# Designing a nanobody against a (2Fe-2S)-binding protein

The target is a (2Fe-2S)-binding protein from Paracoccaceae, or possibly one domain of it: MIWTELSSAPPLGTVVPGGDLQSGARAVTVTTDAGDFPLLLVMTDDGIKGFVNACPHQFLPLDYRSPHLMSHDGTKLMCSAHGAIFDARTGDGVGGHGLGCSLSPVPLHRTDGQLVIGSRTP

The starting nanobody, numbered sequentially rather than by an antibody scheme: QVQLVESGGGLVQAGGSLRLSCAASGFTGIIDIQAWYRQAPGKEREWVAAIIVKTGTTKYADSVKGRFTISRDNAKNTVYLQMNSLKPEDTAVYYCYVLSERHYWGQGTQVTVSA

The two are predicted to dock like this:
Amino acid sequence: MIWTELSSAPPLGTVVPGGDLQSGARAVTVTTDAGDFPLLLVMTDDGIKGFVNACPHQFLPLDYRSPHLMSHDGTKLMCSAHGAIFDARTGDGVGGHGLGCSLSPVPLHRTDGQLVIGSRTP
Amino acid sequence: QVQLVESGGGLVQAGGSLRLSCAASGFTGIIDIQAWYRQAPGKEREWVAAIIVKTGTTKYADSVKGRFTISRDNAKNTVYLQMNSLKPEDTAVYYCYVLSERHYWGQGTQVTVSA
Repeated sequence: MIWTELSSAPPLGTVVPGGDLQSGARAVTVTTDAGDFPLLLVMTDDGIKGFVNACPHQFLPLDYRSPHLMSHDGTKLMCSAHGAIFDARTGDGVGGHGLGCSLSPVPLHRTDGQLVIGSRTP
Repeated sequence: QVQLVESGGGLVQAGGSLRLSCAASGFTGIIDIQAWYRQAPGKEREWVAAIIVKTGTTKYADSVKGRFTISRDNAKNTVYLQMNSLKPEDTAVYYCYVLSERHYWGQGTQVTVSA
């Protein structure tokens, strides 16, 4: 699934709530005229990453049963609903029911201290 | 108020067919995904099929590929599950699911497939 396939996908440049995240993962809702987009923010050693907050096959939010999604070493995300394990930086499935699938990345960048939807323009 | 109403369940012999419907009403926000799950006695609820509303893209669990078809009537916000070549292991309560501003579940409809 590509994040723009959801009807609620926000326009490029939309300010994301929760961009003050310092560690771990945070489920946020990005509300625009397009709808309420389910976003997962993840702090990694490569900065904040974004993913659609829906497991690739089952479409439940990763935090369905528990808000505690990060592995002890901060490198993996765990779906609380069915035990899928993903790489926190890339969203690639690396264990459990996540093997053979991936989370859907949402491009994020900072501008003027705000976290926004989209890639930096060249 | 949001309502999801499943219908079309029942008793059918193995090899038979059923068509489930889920009428979604009361949504003021955008619907992103509609799906079907099922739960057999003594088992965890499992995903069956999904449709991405914007694109019409469909996805299926391996256990139902080629036998089940999910479809949607956009004008009615109604999703269907056509179930063909039914097997006793398809016996379960079938639940409608909607992803919108949050996740929503229907009450379920029983499907029983006799040998």

Every structure here is a prediction, and every verdict on binding is computed from those structures, not measured.

## Isoleucine 31 to histidine, threonine 55 to asparagine

The binder's Ile31 in CDR1 grazes target Ser7, and its Thr55 in CDR2 rests against Glu5. What do these swaps do?

Result: The modelled interface is essentially unchanged, so the starting sequence remains the working design. Asn55 hydrogen-bonds to target Glu5, His31 still grazes Ser7, and binder His103 gains contact with Pro61. An extra hydrogen bond need not bring a net gain.

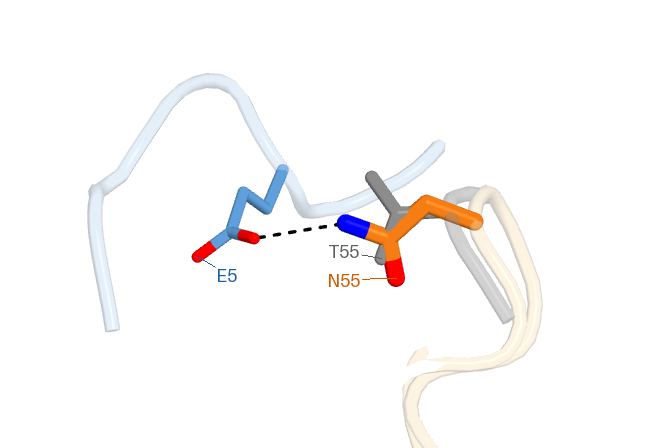
Threonine 55 to asparagine beside target Glu5, with the old side chain gray, the new one orange and target residues blue. In every panel, a dashed line is a polar contact in that particular model; the text counts only contacts that most of the models share.

## Aspartate 32 to tyrosine, isoleucine 52 to valine, leucine 99 to alanine

Binder Asp32 touches target Leu6 and hydrogen-bonds to Ser8 and the Ser7–Ser8 backbone. Binder Ile52 packs against Met1 and Glu5, while Leu99 in CDR3 skims Pro38 and Phe59. How does this candidate fare?

Result: The modelled interface deteriorates sharply, leaving no reliable pose. Tyrosine may be too bulky for aspartate's polar niche, though either shortened side chain could contribute.

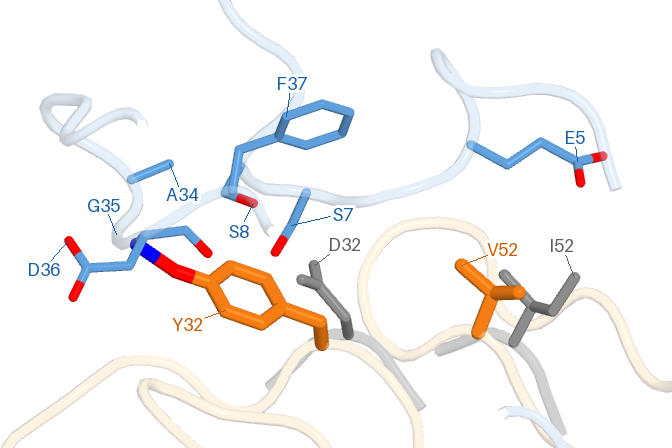
Aspartate 32 to tyrosine and isoleucine 52 to valine, near target Glu5, Ser7, Ser8 and Asp36.

## Isoleucine 52 to valine, threonine 57 to phenylalanine

In CDR2, Ile52 lies against target Met1 and Glu5, and Thr57 just reaches Glu5. What follows from shrinking one and enlarging the other?

Result: The modelled interface deteriorates, and its geometry becomes uncertain. Valine may lose packing, or phenylalanine may fit poorly beside the charged Glu5.

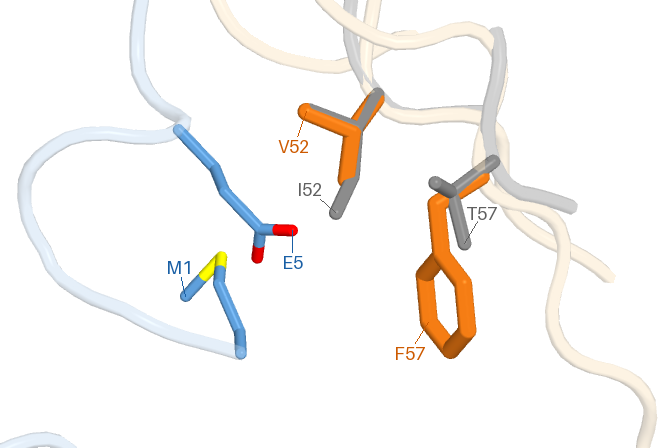
Isoleucine 52 to valine and threonine 57 to phenylalanine, with target Met1 and Glu5.

## Lysine 59 to phenylalanine, glutamate 101 to histidine

The binder's Lys59 leans on the target's Phe59, and binder Glu101 sits against Asp36. Do rings suit these positions?

Result: With this pair, the modelled interface deteriorates. No dependable pose emerges, so contacts cannot show which swap is responsible.

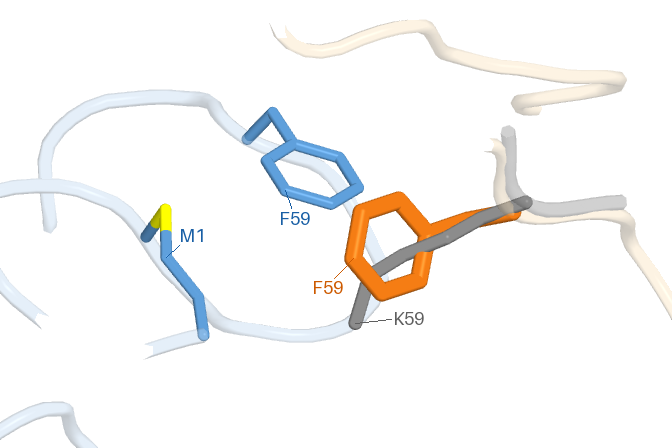
Lysine 59 to phenylalanine, with target Met1 and Phe59.

## Glycine 29 to serine, aspartate 32 to asparagine, leucine 99 to threonine

Binder Gly29 has no lasting contact, Asp32 hydrogen-bonds to the target's Ser7–Ser8 loop, and Leu99 brushes Pro38 and Phe59. What happens when all become neutral polar residues?

Result: The modelled interface improves greatly, and this candidate becomes the working design. Ser29 hydrogen-bonds to target Asp36. Asn32 keeps aspartate's contacts and adds a bond to the Asp36 backbone, while Thr99 makes no consistent contact. Nearby, binder Ile30 packs against Ser8, the Ile31 backbone bonds to Ser7, and Lys54 reaches Leu6.

Offering hydrogen-bond donors and removing a negative charge near Asp36 plausibly seats CDR1 better, but no swap can be credited alone.

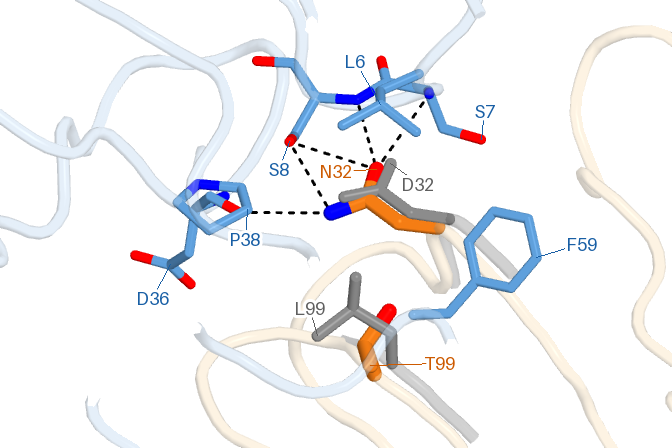
Aspartate 32 to asparagine and leucine 99 to threonine, with target Leu6, Ser7, Ser8, Asp36, Pro38 and Phe59.

## Isoleucine 33 to proline, tyrosine 97 to isoleucine

Binder Ile33 packs against target Leu6 and Phe59. Binder Tyr97 touches Leu60 and hydrogen-bonds to the Phe59 backbone. Can other nonpolar residues do these jobs?

Result: A large deterioration of the modelled interface follows, with no trustworthy pose. Isoleucine lacks tyrosine's hydroxyl, and proline may distort CDR1.

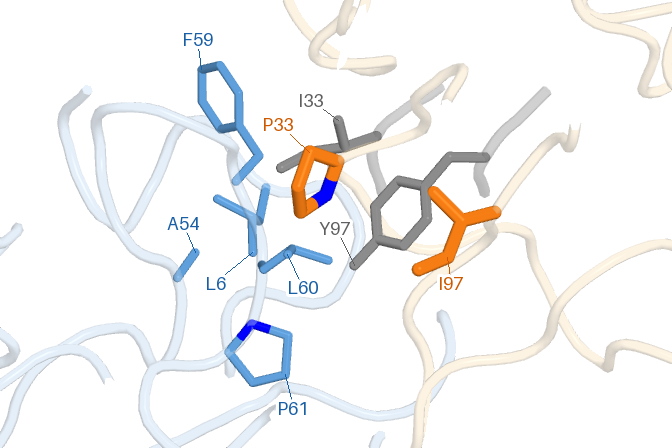
Isoleucine 33 to proline and tyrosine 97 to isoleucine, with target Leu6, Phe59 and Leu60.

## Asparagine 32 to methionine, isoleucine 52 to leucine

Binder Asn32 hydrogen-bonds to target Ser7, Ser8 and Asp36, while Ile52 covers Met1 and Glu5. What is the effect of these swaps?

Result: The modelled interface deteriorates severely, and the binder cannot be placed reliably. Methionine cannot reproduce the amide's hydrogen bonds, a likely cause, though leucine's different branching may also matter.

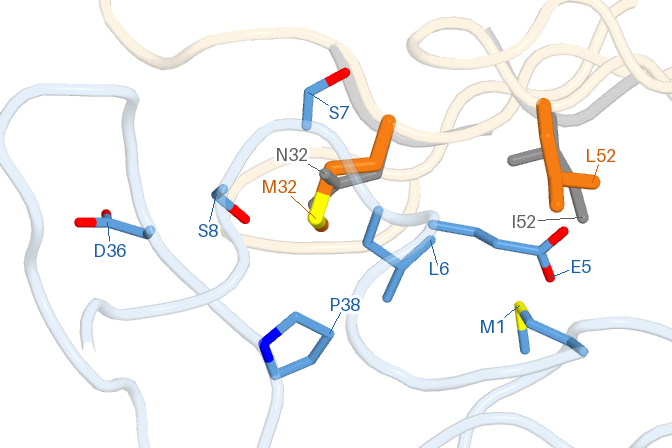
Asparagine 32 to methionine and isoleucine 52 to leucine, with target Met1, Glu5, Ser7, Ser8 and Asp36.

## Isoleucine 33 to asparagine

Binder Ile33 contacts target Leu6 and Phe59. How does a polar side chain of similar size compare?

Result: This swap alone makes the modelled interface deteriorate sharply, with no convincing pose. The amide is probably a poor partner for these hydrophobic neighbors.

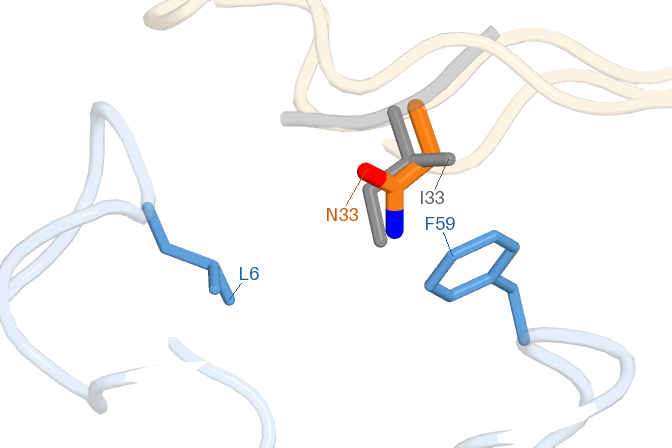
Isoleucine 33 to asparagine, with target Leu6 and Phe59.

## Isoleucine 31 to tyrosine, asparagine 32 to serine, tyrosine 97 to arginine

The binder's Ile31 backbone bonds to target Ser7, Asn32 bonds to Ser7, Ser8 and Asp36, and Tyr97 engages Phe59 and Leu60. Where does this candidate land?

Result: Far below the working design, as the modelled interface deteriorates and the pose is left in doubt. Serine may be too short to replace asparagine, and arginine brings charge to a hydrophobic patch. Tyr31's share is unknown.

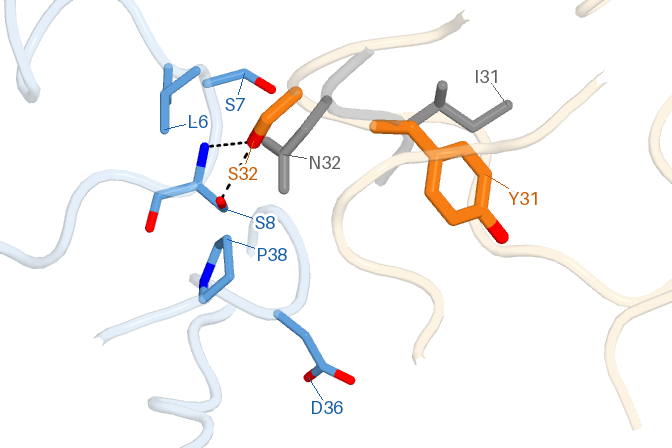
Asparagine 32 to serine and isoleucine 31 to tyrosine, with target Ser7, Ser8 and Asp36.

## Asparagine 32 to phenylalanine, isoleucine 33 to leucine

Both binder residues touch target Leu6, with Asn32 also bonding to the Ser7–Ser8 loop and Ile33 reaching Phe59. What does a more hydrophobic pair do?

Result: The modelled interface deteriorates greatly and yields no firm pose. Losing the amide's hydrogen bonds could explain this, so leucine cannot be judged separately.

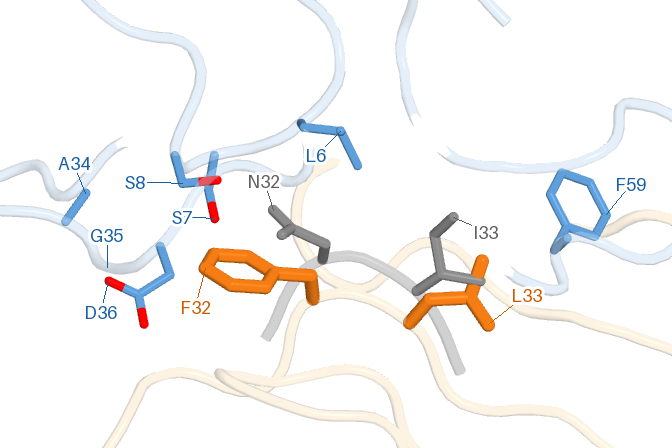
Asparagine 32 to phenylalanine and isoleucine 33 to leucine, with target Leu6, Ser7, Ser8 and Phe59.

## Serine 29 to tyrosine

Binder Ser29 hydrogen-bonds to target Asp36. Does a hydroxyl on a ring serve as well?

Result: The modelled interface deteriorates steeply, and no reliable pose remains. Since glycine is tolerated here, bulk is a likelier problem than the lost bond alone.

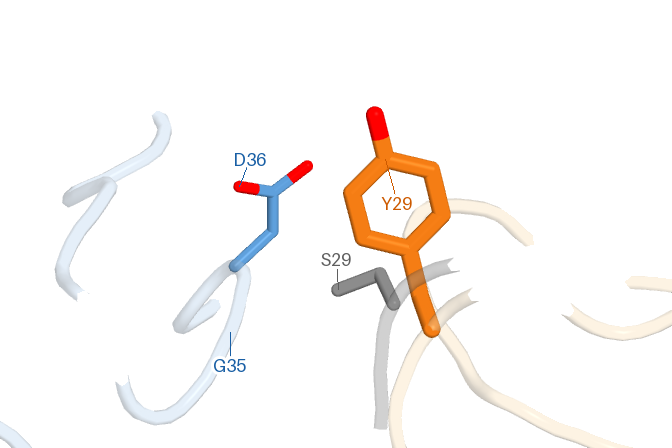
Serine 29 to tyrosine, with target Gly35 and Asp36.

## Serine 100 to threonine, glutamate 101 to alanine

In CDR3, Ser100 grazes target Asp36, and Glu101 presses against that same acidic residue. How does the interface respond?

Result: The modelled interface improves, and both swaps enter the working design. Ala101 packs against target Thr29, Asp36 and Pro38, while Thr100 lightly touches Asp36 and Pro38. Binder Ser29 gains packing against Asp36 and Tyr97 against Phe59, although Asn32 loses its bond to the Asp36 backbone.

Relief of charge repulsion probably helps, and threonine may contribute. The earlier His101 candidate also removed the charge without benefit, so small size may matter too.

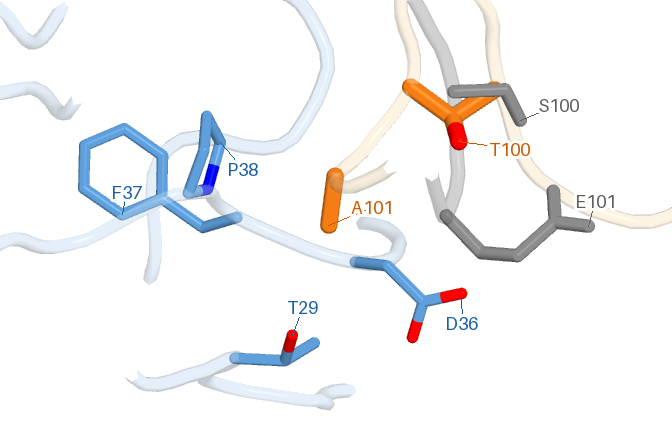
Glutamate 101 to alanine and serine 100 to threonine, with target Thr29, Asp36, Phe37 and Pro38.

## Threonine 99 to leucine

Binder Thr99 now makes slight contact with target Phe59. What does restoring the original leucine do?

Result: The modelled interface improves, so Leu99 joins the working design. It lightly touches target Ala54, Phe59 and Pro61, and its longer nonpolar chain probably suits that patch. The earlier three-swap gain may therefore have come despite Thr99.

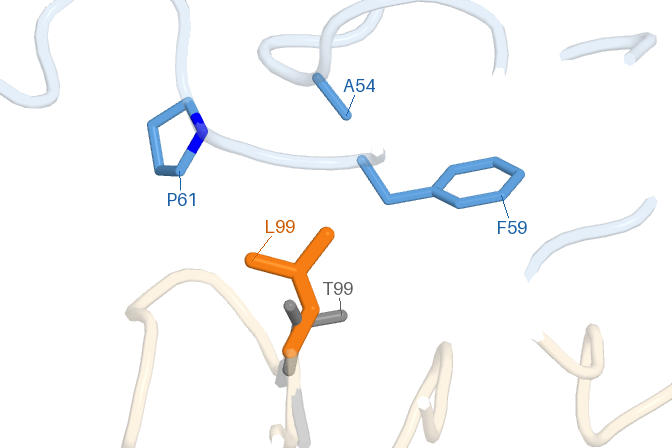
Threonine 99 to leucine, with target Ala54, Phe59 and Pro61.

## Leucine 99 to valine

Binder Leu99 skims target Ala54, Phe59 and Pro61. Is a shorter hydrophobic residue enough?

Result: With valine the modelled interface deteriorates, and leucine stays. Val99 grazes only target Phe59, and the binder's Ile31 backbone loses its bond to Ser7. Valine is shaped like threonine, suggesting that both lack the necessary reach.

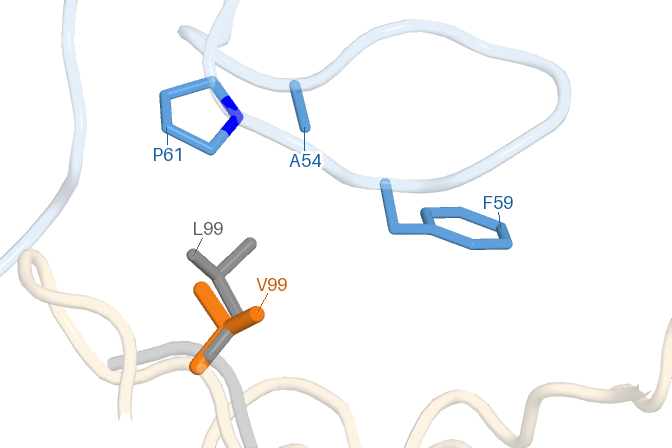
Leucine 99 to valine, with target Ala54, Phe59 and Pro61.

## Isoleucine 33 to phenylalanine, lysine 54 to arginine, alanine 101 to methionine

Binder Ile33 meets target Leu6 and Phe59. Lys54 bonds to the Thr4 backbone and lies along Glu5 to Ser7, while Ala101 nestles against Thr29 and Asp36 to Pro38. What do larger side chains bring?

Result: Overall, the modelled interface deteriorates. Phe33 adds target Met1, Arg54 adds a bond to the Glu5 backbone, and Leu99 packs against Pro61. However, Met101 loses Phe37 and Pro38, and framework Trp47 loses His57. The added bulk may disturb the fit, though no single swap is isolated.

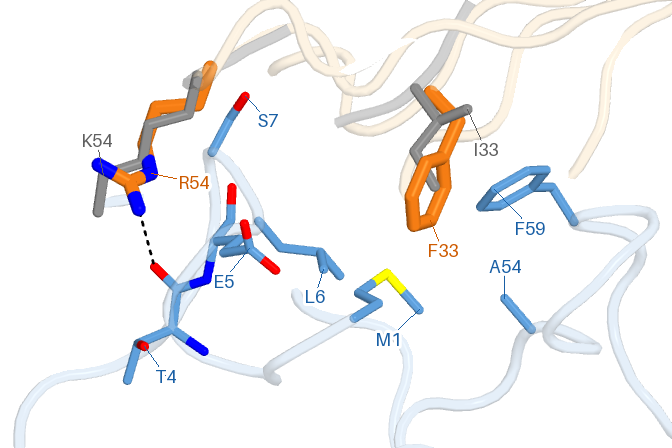
Lysine 54 to arginine and isoleucine 33 to phenylalanine, with target Met1, Thr4, Glu5, Leu6 and Phe59.

## Asparagine 32 to proline, threonine 100 to glycine, histidine 103 to tyrosine

Binder Asn32 bonds to the target's Ser7–Ser8 loop, Thr100 brushes Asp36 and Pro38, and His103 packs against Pro61 and Tyr64. How does this combination compare?

Result: The modelled interface deteriorates by a wide margin. Gly100 and Tyr103 keep their predecessors' contacts, but Pro32 retains only target Leu6. Binder Ser29 lets go of Asp36, and Ile30 trades Ser8 packing for a backbone bond to Ser7. Disruption of CDR1's hydrogen bonds by proline seems the likeliest cause.

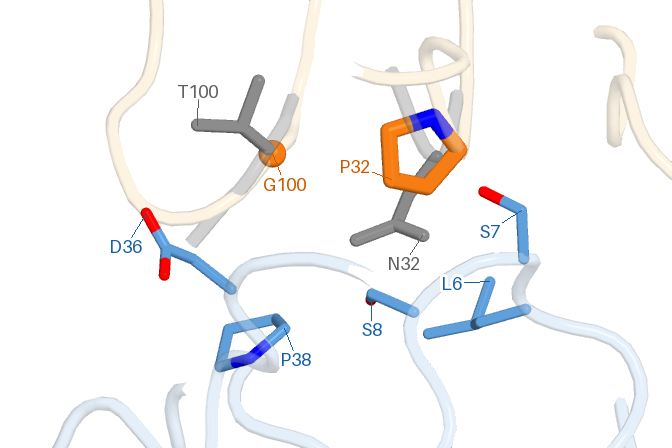
Asparagine 32 to proline and threonine 100 to glycine, with target Leu6, Ser7, Ser8, Asp36 and Pro38.

## Serine 29 to phenylalanine, lysine 54 to arginine, arginine 102 to serine

Binder Ser29 bonds to target Asp36, Lys54 runs along Thr4 to Ser7, and Arg102 has no regular partner. What is the net effect?

Result: The modelled interface deteriorates. Phe29 and Ser102 make no lasting contact, and Arg54 gains a bond to the target's Glu5 backbone but leaves Leu6. Binder Ile30 loses Ser8, and Trp47 loses His57. A ring at 29 again seems ill-suited, but arginine may share responsibility, since both Arg54 candidates lose the His57 contact.

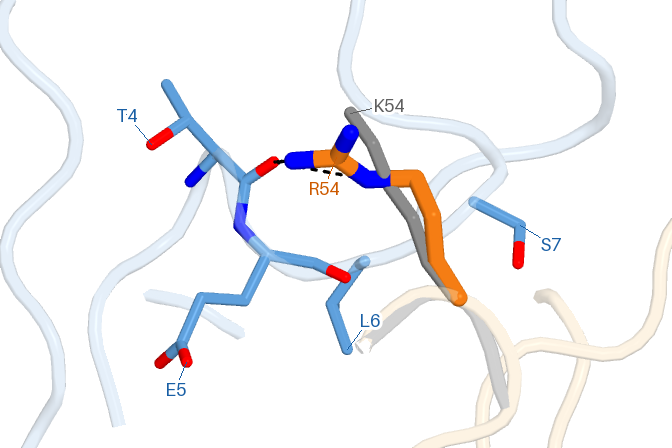
Lysine 54 to arginine, with target Thr4, Glu5, Leu6 and Ser7.

## What this target wants from a binder

The best design is the candidate that restores Leu99: QVQLVESGGGLVQAGGSLRLSCAASGFTSIINIQAWYRQAPGKEREWVAAIIVKTGTTKYADSVKGRFTISRDNAKNTVYLQMNSLKPEDTAVYYCYVLTARHYWGQGTQVTVSA

It differs from the start by glycine 29 to serine, aspartate 32 to asparagine, serine 100 to threonine and glutamate 101 to alanine. Its modelled interface is greatly improved and is predicted with confidence.

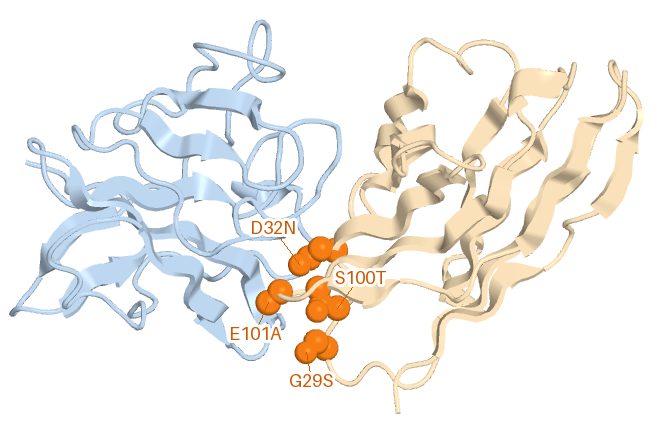
The whole final complex, with the target pale blue, the binder pale orange and side chains that differ from the start as orange spheres.

In CDR1, the predictions favor compact hydrogen-bonding residues: Ser29 facing target Asp36, and Asn32 facing the Ser7–Ser8 loop. Beside them, Ile33 supplies hydrophobic contact with Leu6 and Phe59. In CDR2, they favor keeping Ile52 and Lys54 against the target's N-terminal stretch, although these change only alongside other swaps.

Around the target's His57–Tyr64 loop, the predictions favor Tyr97 for its ring and hydroxyl, and Leu99 for its nonpolar reach. Binder Lys59 and His103 also contact this loop, as do framework Tyr37, Trp47 and Trp105, which are never varied. Near target Asp36, a small, uncharged Ala101 is favored, together with Thr100.

The predictions argue against rings at binder position 29, bulky residues or proline at 32, a polar residue at 33, short branched side chains at 99, and negative charge close to the target's Asp36.